User: The target is a DUF3768 domain-containing protein from Endozoicomonas, possibly just one domain of it.

Target sequence: MSEIVKYNDLIRQSLLNLTIKQQLEKAGCRYEINMTASVHHAIENKTGLLQAIAAFDQFNEENDPYGEHDFLNFTFEGHTINAKFDYYAPDLEHGSEDPEDLNKTVRVLTIMLARDYS

Starting binder: ERYRRFFSRRGGRIFIISPEEDDAEITAEELAQMALDIIKAELAQAKREGLDPKEALKEVLEYYEGAREAGDSDTFELLREKLERLQ

Predicted starting complex, target first:
């Protein structure tokens, strides 16, 4: 419950914030941030996109029914953006056995255009 | 147990990926420039929080030196050159 939401929010907030990156490292939170090549090529103001992801707070029962803050959908520069968390075991191949446990989980945020994955 | 092993060498970095195949069109220069733009935003945020800009830049440099071991050395060396021009 709280560890998933807490670290999903912190990882997004860390995108342009060194202090939060350092907090994540001190906590032992393992994470990766991926951006698809299509986002990299299509979005002109990439730091503005990262700022929008970091500041996103429009979660509701329709788009976030489990309250995990693990999926964002919004429009930026005329593109529909998805940003999505997945929780892997440390091998980065299998799903985490316990996403609440930092030692068993690598949290992967992927920033994509909606059309990149269907 | 070995807490230092669990700090991600990829933490705080953004990797450009292709869902279909490797994208050889993303160069070390492009990655370094994106990283520099992110760092400039990080330094601006640190200034808004009241941190000394010189100390914040020092911490950024030390952070990226510590991450070099994980290693995309071409990207990090280009980034280092760009960061030194900020001083």
């Amino acid at each position: 419950m709280s560890e998933i939401v807490k670290y999903n929010d912190l990882i997004r907030q860390s995108l342009l914030n060194l202090t939060i990156k350092q907090q994540l490292e001190k906590a032992g939170c393992r994470y990766e941030i991926n951006m698809t090549a299509s986002v990299h090529h299509a979005i002109e103001n990439k730091t503005g996109l990262l700022q929008a992801i970091a500041a996103f707070d429009q979660f509701n029962e329709e788009n976030d029914p489990y309250g995990e803050h693990d999926f964002l959908n919004f429009t930026f520069e005329g593109h529909t953006i998805n940003a999505k968390f997945d929780y892997y075991a440390p091998d980065l191949e299998h799903g985490s056995e316990d996403p609440e446990d930092l030692n068993k989980t690598v949290r992967v945020l992927t920033i994509m255009l909606a059309r990149d994955y269907s | 147990e070995r807490y230092r092993r669990f700090f991600s060498r990829r933490g705080g970095r953004i990797f450009i990926i292709s869902p279909e195949e490797d994208d050889a069109e993303i160069t070390a220069e492009e990655l370094a420039q994106m990283a520099l733009d992110i760092i400039k935003a990080e330094l601006a945020q640190a200034k808004r929080e009241g941190l000394d800009p010189k100390e914040a830049l020092k911490e950024v440099l030390e952070y990226y030196e510590g991450a070099r071991e994980a290693g995309d050395s071409d990207t990090f060396e280009l980034l280092r050159e760009k960061l030194e021009r900020l001083q």

Model: Every structure and every judgment about binding here comes from computation rather than experiment.

User: What happens with arginine in place of the binder's Phe7?

Model: It scores far below the starting design, which remains the baseline. Phe7, in a loop, has no steady contact with the target, yet with arginine the complex cannot be modelled confidently. Contacts don't explain this; perhaps the aromatic ring supports the binder's own fold.

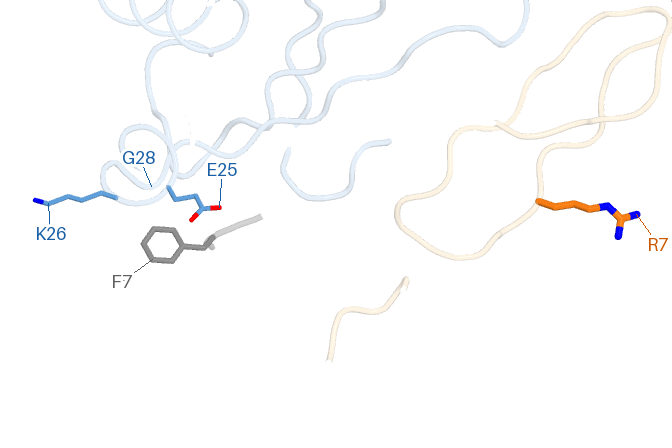
Arginine (orange) in place of Phe7 (gray), overlaid on the earlier pose, with target residues Glu25, Lys26 and Gly28 in blue. Each close-up shows one of several predicted models, with close polar atoms joined by dashes; the text follows the consensus of the predictions, so the two can differ.

User: And isoleucine in place of Thr75?

Model: Predicted binding is essentially unchanged, so the baseline stays. This position is in the binder's third helix, and neither side chain makes steady contact with the target.

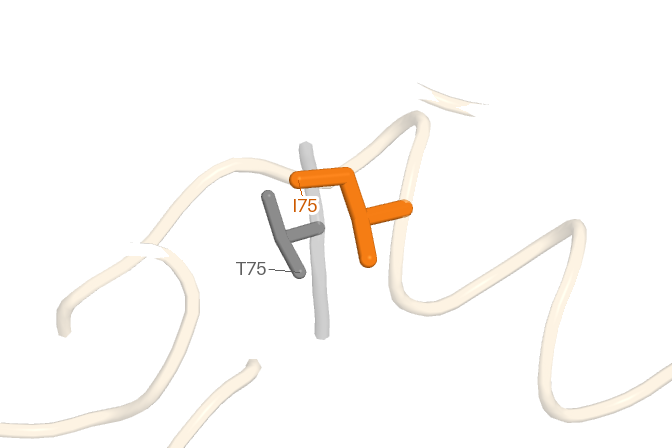
Isoleucine in place of Thr75, with no target residue close enough to draw.

User: What about valine in place of Ile14?

Model: It scores level with the baseline and is not kept. In its loop, Ile14 rests against the target's Ile33 and Leu50, whereas the shorter valine only grazes Ile33. The binder's Gly11 and Arg13 gain backbone hydrogen bonds with target Tyr31, which may offset the lost packing.

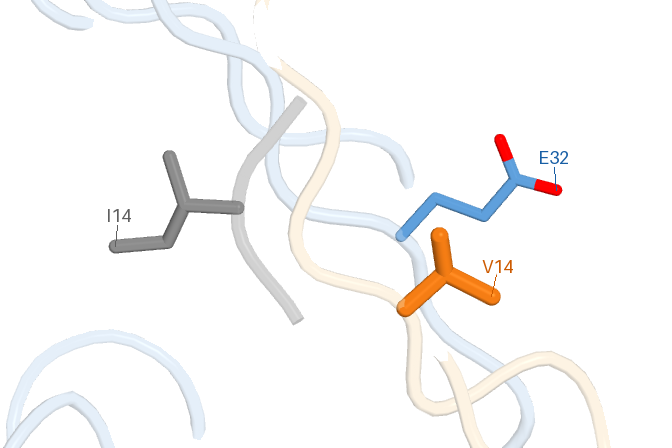
Valine in place of Ile14, near target Glu32.

User: How does valine in place of Ser18 fare?

Model: This swap is predicted to improve binding and becomes the baseline. The loop serine has no steady partner, while valine brushes the target's Ala37. Elsewhere, binder Ala41 gains contact with target Thr47, and binder Ile16 loses target Met35. Valine may suit the nonpolar alanine, or steady the end of the binder's adjacent strand.

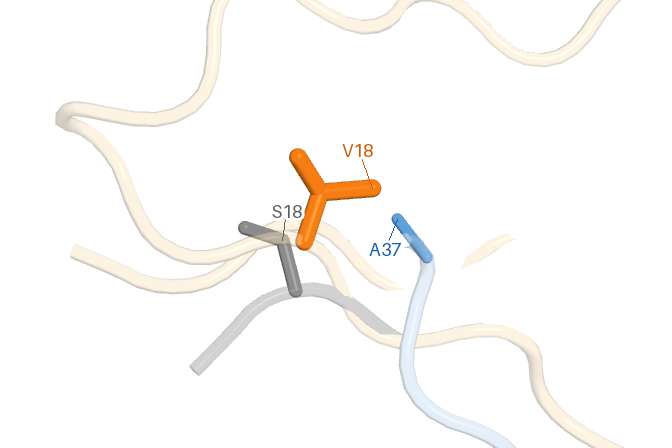
Valine in place of Ser18, beside target Ala37.

User: What does glycine in place of Arg10 do?

Model: No real change in binding is expected, and arginine stays. This loop residue has no steady target contact in the current baseline, and glycine merely skims the target's Tyr31, so little is lost or gained.

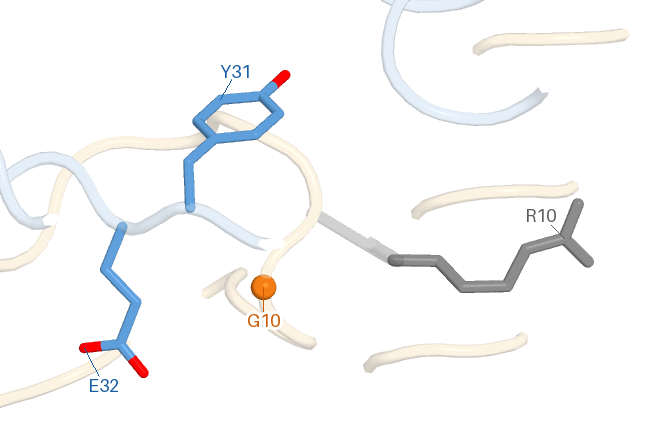
Glycine in place of Arg10, near target Tyr31 and Glu32.

User: And alanine in place of Val60?

Model: It scores above the baseline and is carried forward along with Val18. Both side chains, in the binder's second helix, sit against the target's Leu18. With alanine, binder Gly12 gains a backbone hydrogen bond to target Tyr31, binder Ala41 loses target Thr47, and binder Glu59 comes near the similarly charged target Glu25. The smaller residue may let the helix settle more comfortably over the leucine.

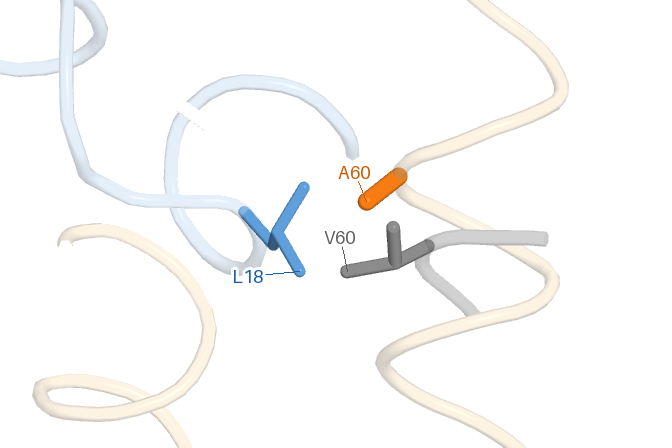
Alanine in place of Val60, beside target Leu18.

User: What comes of glutamate in place of Ala24?

Model: The two designs score about alike, so alanine remains. From its loop, Ala24 only just reaches the target's His41, and glutamate forms a hydrogen bond with it. That bond may do little more than replace the ones both groups could make with water.

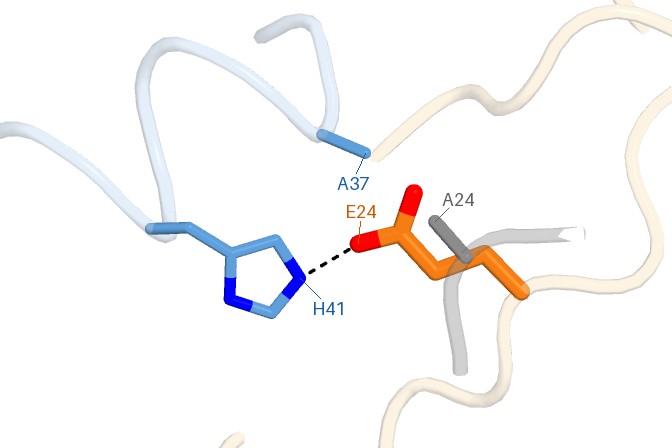
Glutamate in place of Ala24, with target Ala37 and His41.

User: What about arginine in place of Ile17?

Model: That is expected to hurt binding and is dropped. Ile17 lies in the binder's strand, packing against the target's Asn34 and Thr36 while its backbone hydrogen-bonds to target Met35 and Ala37. Arginine keeps all of this except Thr36, and binder Gly12 loses its bond to target Tyr31. A long, charged side chain probably fits here less well than a compact nonpolar one.

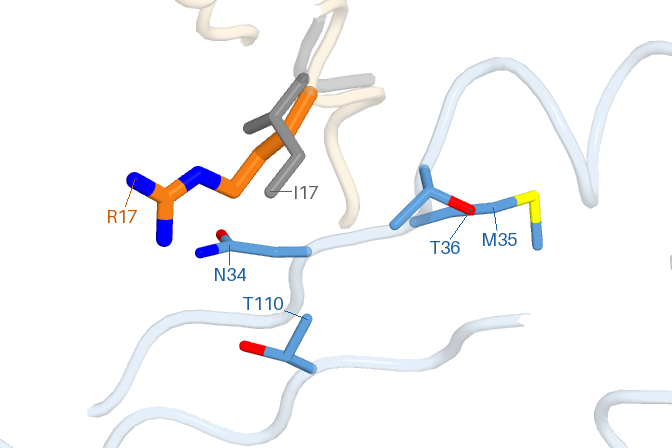
Arginine in place of Ile17, with target Asn34, Met35, Thr36 and Thr110.

User: And arginine in place of Glu42?

Model: The swap is predicted to impair binding severely, so glutamate stays. From the binder's first helix, Glu42 lies against the target's Leu16 and Leu18 and forms a salt bridge with its Lys21. Arginine keeps Leu16 and hydrogen-bonds to the backbone of target Ser14 and Leu15, but loses Leu18 and the bridge. Binder Arg10 and Gly12 also lose their links to target Glu25 and Tyr31. Reversing the charge near a lysine is the likely cause.

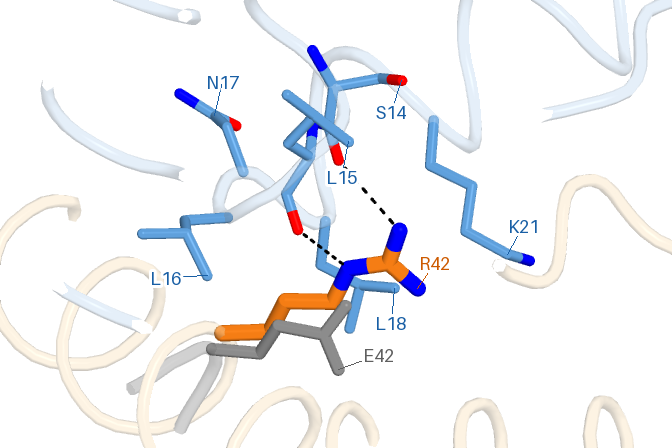
Arginine in place of Glu42, with target Ser14, Leu15, Leu16, Leu18 and Lys21.

User: How does glycine in place of Val18 turn out?

Model: It scores below the baseline, which keeps its valine. The light contact with target Ala37 disappears, as do those of binder Gly12 with target Tyr31 and binder Ile14 with target Leu50. Gains elsewhere, including a backbone bond from binder Arg13 to target Ile33, don't compensate. Valine outscores both serine and glycine, suggesting that a branched, nonpolar residue helps hold this loop in position.

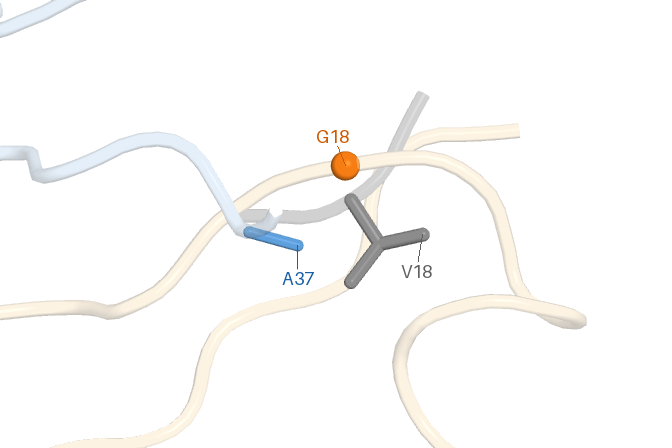
Glycine in place of Val18, near target Ala37.

User: What happens with isoleucine in place of Ala24?

Model: It is expected neither to help nor to hurt, and is not adopted. Isoleucine grazes the target's Ala37 as well as His41. Binder Glu30 gains a hydrogen bond to target His40, while binder Ile26 loses contact with that histidine. With small, acidic and bulky residues scoring alike, position 24 looks tolerant.

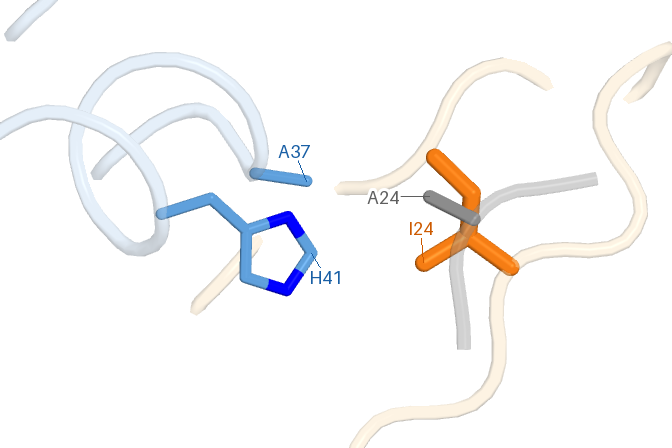
Isoleucine in place of Ala24, with target Ala37 and His41.

User: And valine in place of Glu59?

Model: Predicted binding holds steady, and so does the baseline. Glu59, in the second helix, touches the target's Gln22 and sits near its negative Glu25. Valine keeps Gln22 and removes the like-charge pairing, but binder Tyr63 loses target Leu18 and binder Ile26 loses target His40. Either the repulsion is mild or these changes cancel.

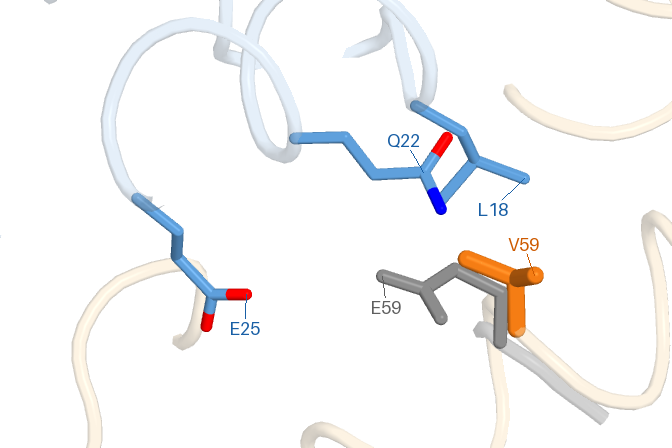
Valine in place of Glu59, with target Leu18, Gln22 and Glu25.

User: What does histidine in place of Ile26 do?

Model: It scores far below the baseline and is discarded. Ile26 reaches from a loop to the target's His40; with histidine, no reliable binding arrangement emerges. That contact also vanishes in rounds with unchanged outcomes, so its loss alone is an unlikely explanation. The polar ring may fit poorly here or unsettle the loop.

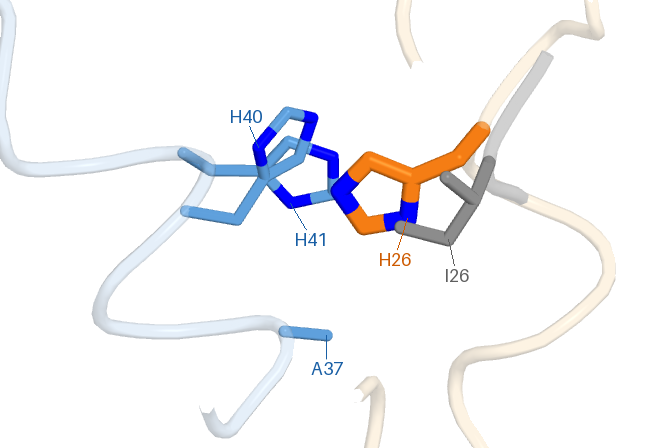
Histidine in place of Ile26, overlaid on the earlier pose, with target Ala37, His40 and His41.

User: What about leucine in place of Ile17?

Model: It scores on a par with the baseline, so isoleucine stays. Leucine retains the target's Asn34 and the backbone bonds to Met35 and Ala37, but not Thr36. Binder Arg9 gains a salt bridge with target Glu32, and binder Ile26 loses target His40. Since leucine and arginine both give up Thr36, arginine's penalty more plausibly comes from its charge or length.

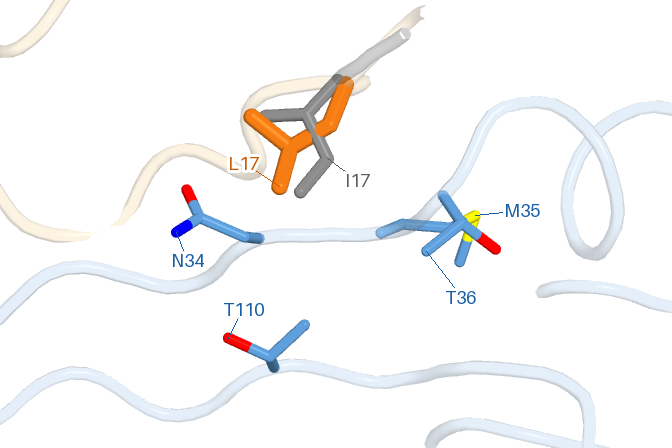
Leucine in place of Ile17, with target Asn34, Met35, Thr36 and Thr110.

User: How does glycine in place of Arg10 fare on the present baseline?

Model: Again, little change in binding is predicted, and the swap is not kept. This time Arg10 has a salt bridge with the target's Glu25, which glycine trades for glancing contact with target Tyr31 and Glu32. Binder Glu59 also leaves the vicinity of Glu25, possibly softening the loss. The bridge appears dispensable.

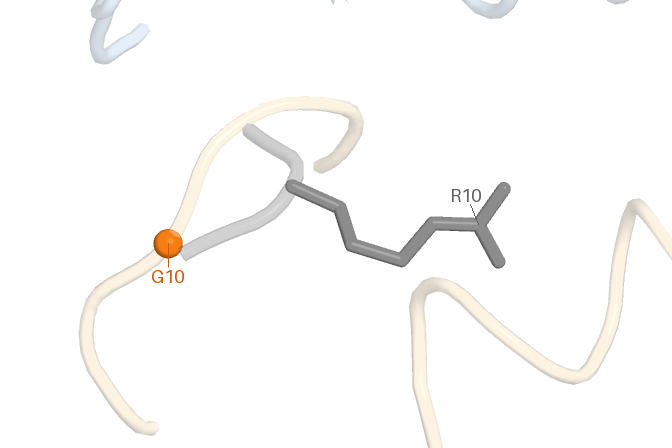
Glycine in place of Arg10, with no target residue close enough to draw.

User: And asparagine in place of Ile38?

Model: This is expected to hurt binding greatly, and the baseline stands. Ile38, in the first helix, nestles against the target's Leu16 and Leu50. With asparagine, the prediction finds no trustworthy placement for the binder. A polar amide probably cannot satisfy its hydrogen bonds against these leucines.

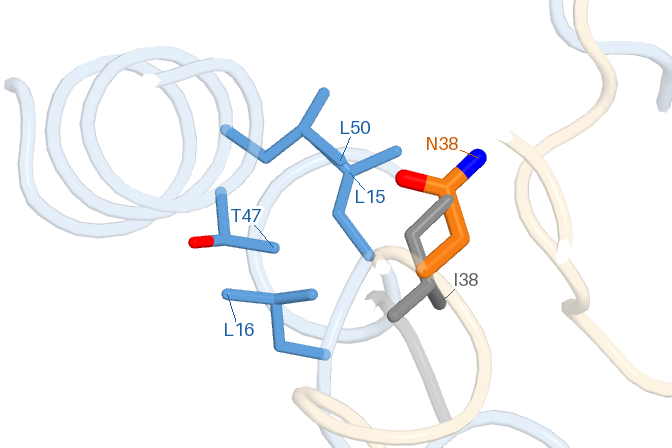
Asparagine in place of Ile38, overlaid on the earlier pose, with target Leu15, Leu16, Thr47 and Leu50.

User: What comes of lysine in place of Glu49?

Model: Lysine is predicted to impair binding, so it is set aside. Glu49, further along the first helix, hydrogen-bonds to the target's Asn17 and Thr19, whereas lysine finds no steady partner. Binder Gln45 picks up Asn17, but binder Glu59 and Ala60 lose target Gln22 and Leu18. Glutamate accepts hydrogen bonds, which lysine's charged tip cannot, and this may anchor the region.

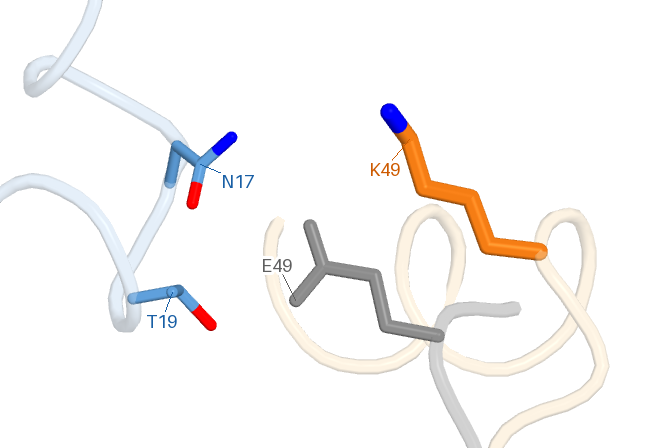
Lysine in place of Glu49, with target Asn17 and Thr19.

User: What happens with glutamine in place of Gly12?

Model: The variant scores below the baseline, and glycine is retained. Gly12's backbone hydrogen bond to the target's Tyr31 gives way to packing against that residue. Binder Arg9 and Arg13 find new partners, but binder Ile14 loses target Leu50 and binder Ile17 loses target Thr36. Glycine may allow a loop shape that glutamine cannot easily adopt.

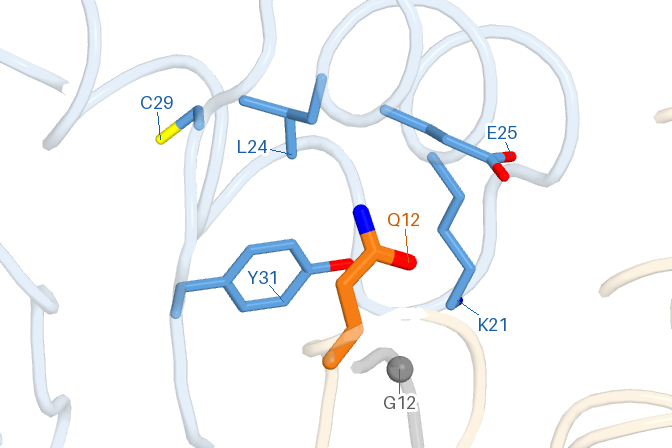
Glutamine in place of Gly12, with target Lys21, Leu24, Glu25, Cys29 and Tyr31.

User: And threonine in place of Ile16?

Model: It scores about even with the baseline and is not taken up. In the strand, Ile16 contacts the target's Ala37 and His40, while threonine keeps only Ala37. Binder Ile26 gains target Ala37 and His41, and binder Met34 gains target Met35, so neighbours may make up the difference.

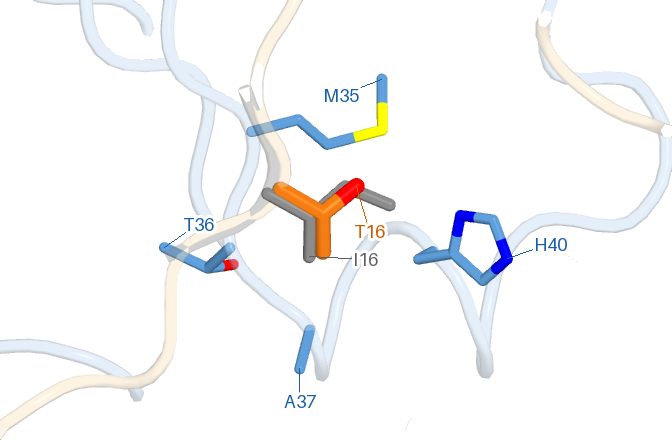
Threonine in place of Ile16, with target Met35, Thr36, Ala37 and His40.

User: Which design is best overall?

Model: The one with valine in place of Ser18 and alanine in place of Val60. It scores far above the starting design, and its interface is predicted with confidence.

Its sequence: ERYRRFFSRRGGRIFIIVPEEDDAEITAEELAQMALDIIKAELAQAKREGLDPKEALKEALEYYEGAREAGDSDTFELLREKLERLQ

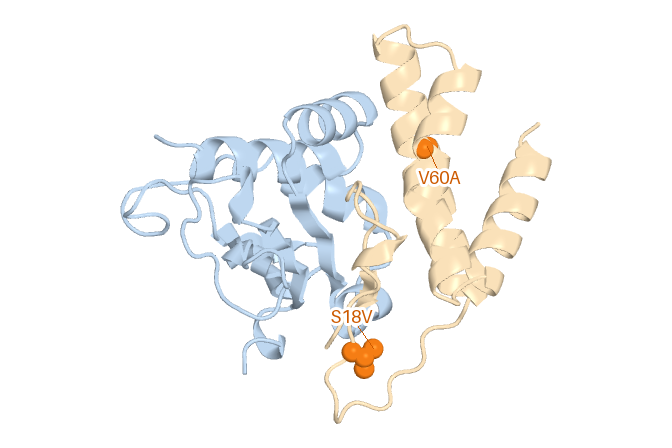
The final complex, with the target pale blue, the binder pale orange and the changed side chains as orange spheres.

User: What does this target want from a binder?

Model: The predictions favor a strand whose backbone, at binder positions 15 and 17, pairs with target Ile33, Met35 and Ala37. Around it, they prefer isoleucine or leucine at 17, valine at 18, glycine at 12 and isoleucine at 26.

On the binder's helices, they favor nonpolar Ile38 against target Leu16 and Leu50, and small Ala60 against target Leu18. Glutamates suit position 42, facing target Lys21, and position 49, facing target Asn17 and Thr19.

They disfavor positive charge at binder positions 7, 17, 42 and 49, polar replacements at 26 and 38, glutamine at 12 and glycine at 18. Positions 10, 14, 16, 24, 59 and 75 tolerate the swaps tried, and an extra contact does not by itself improve predicted binding.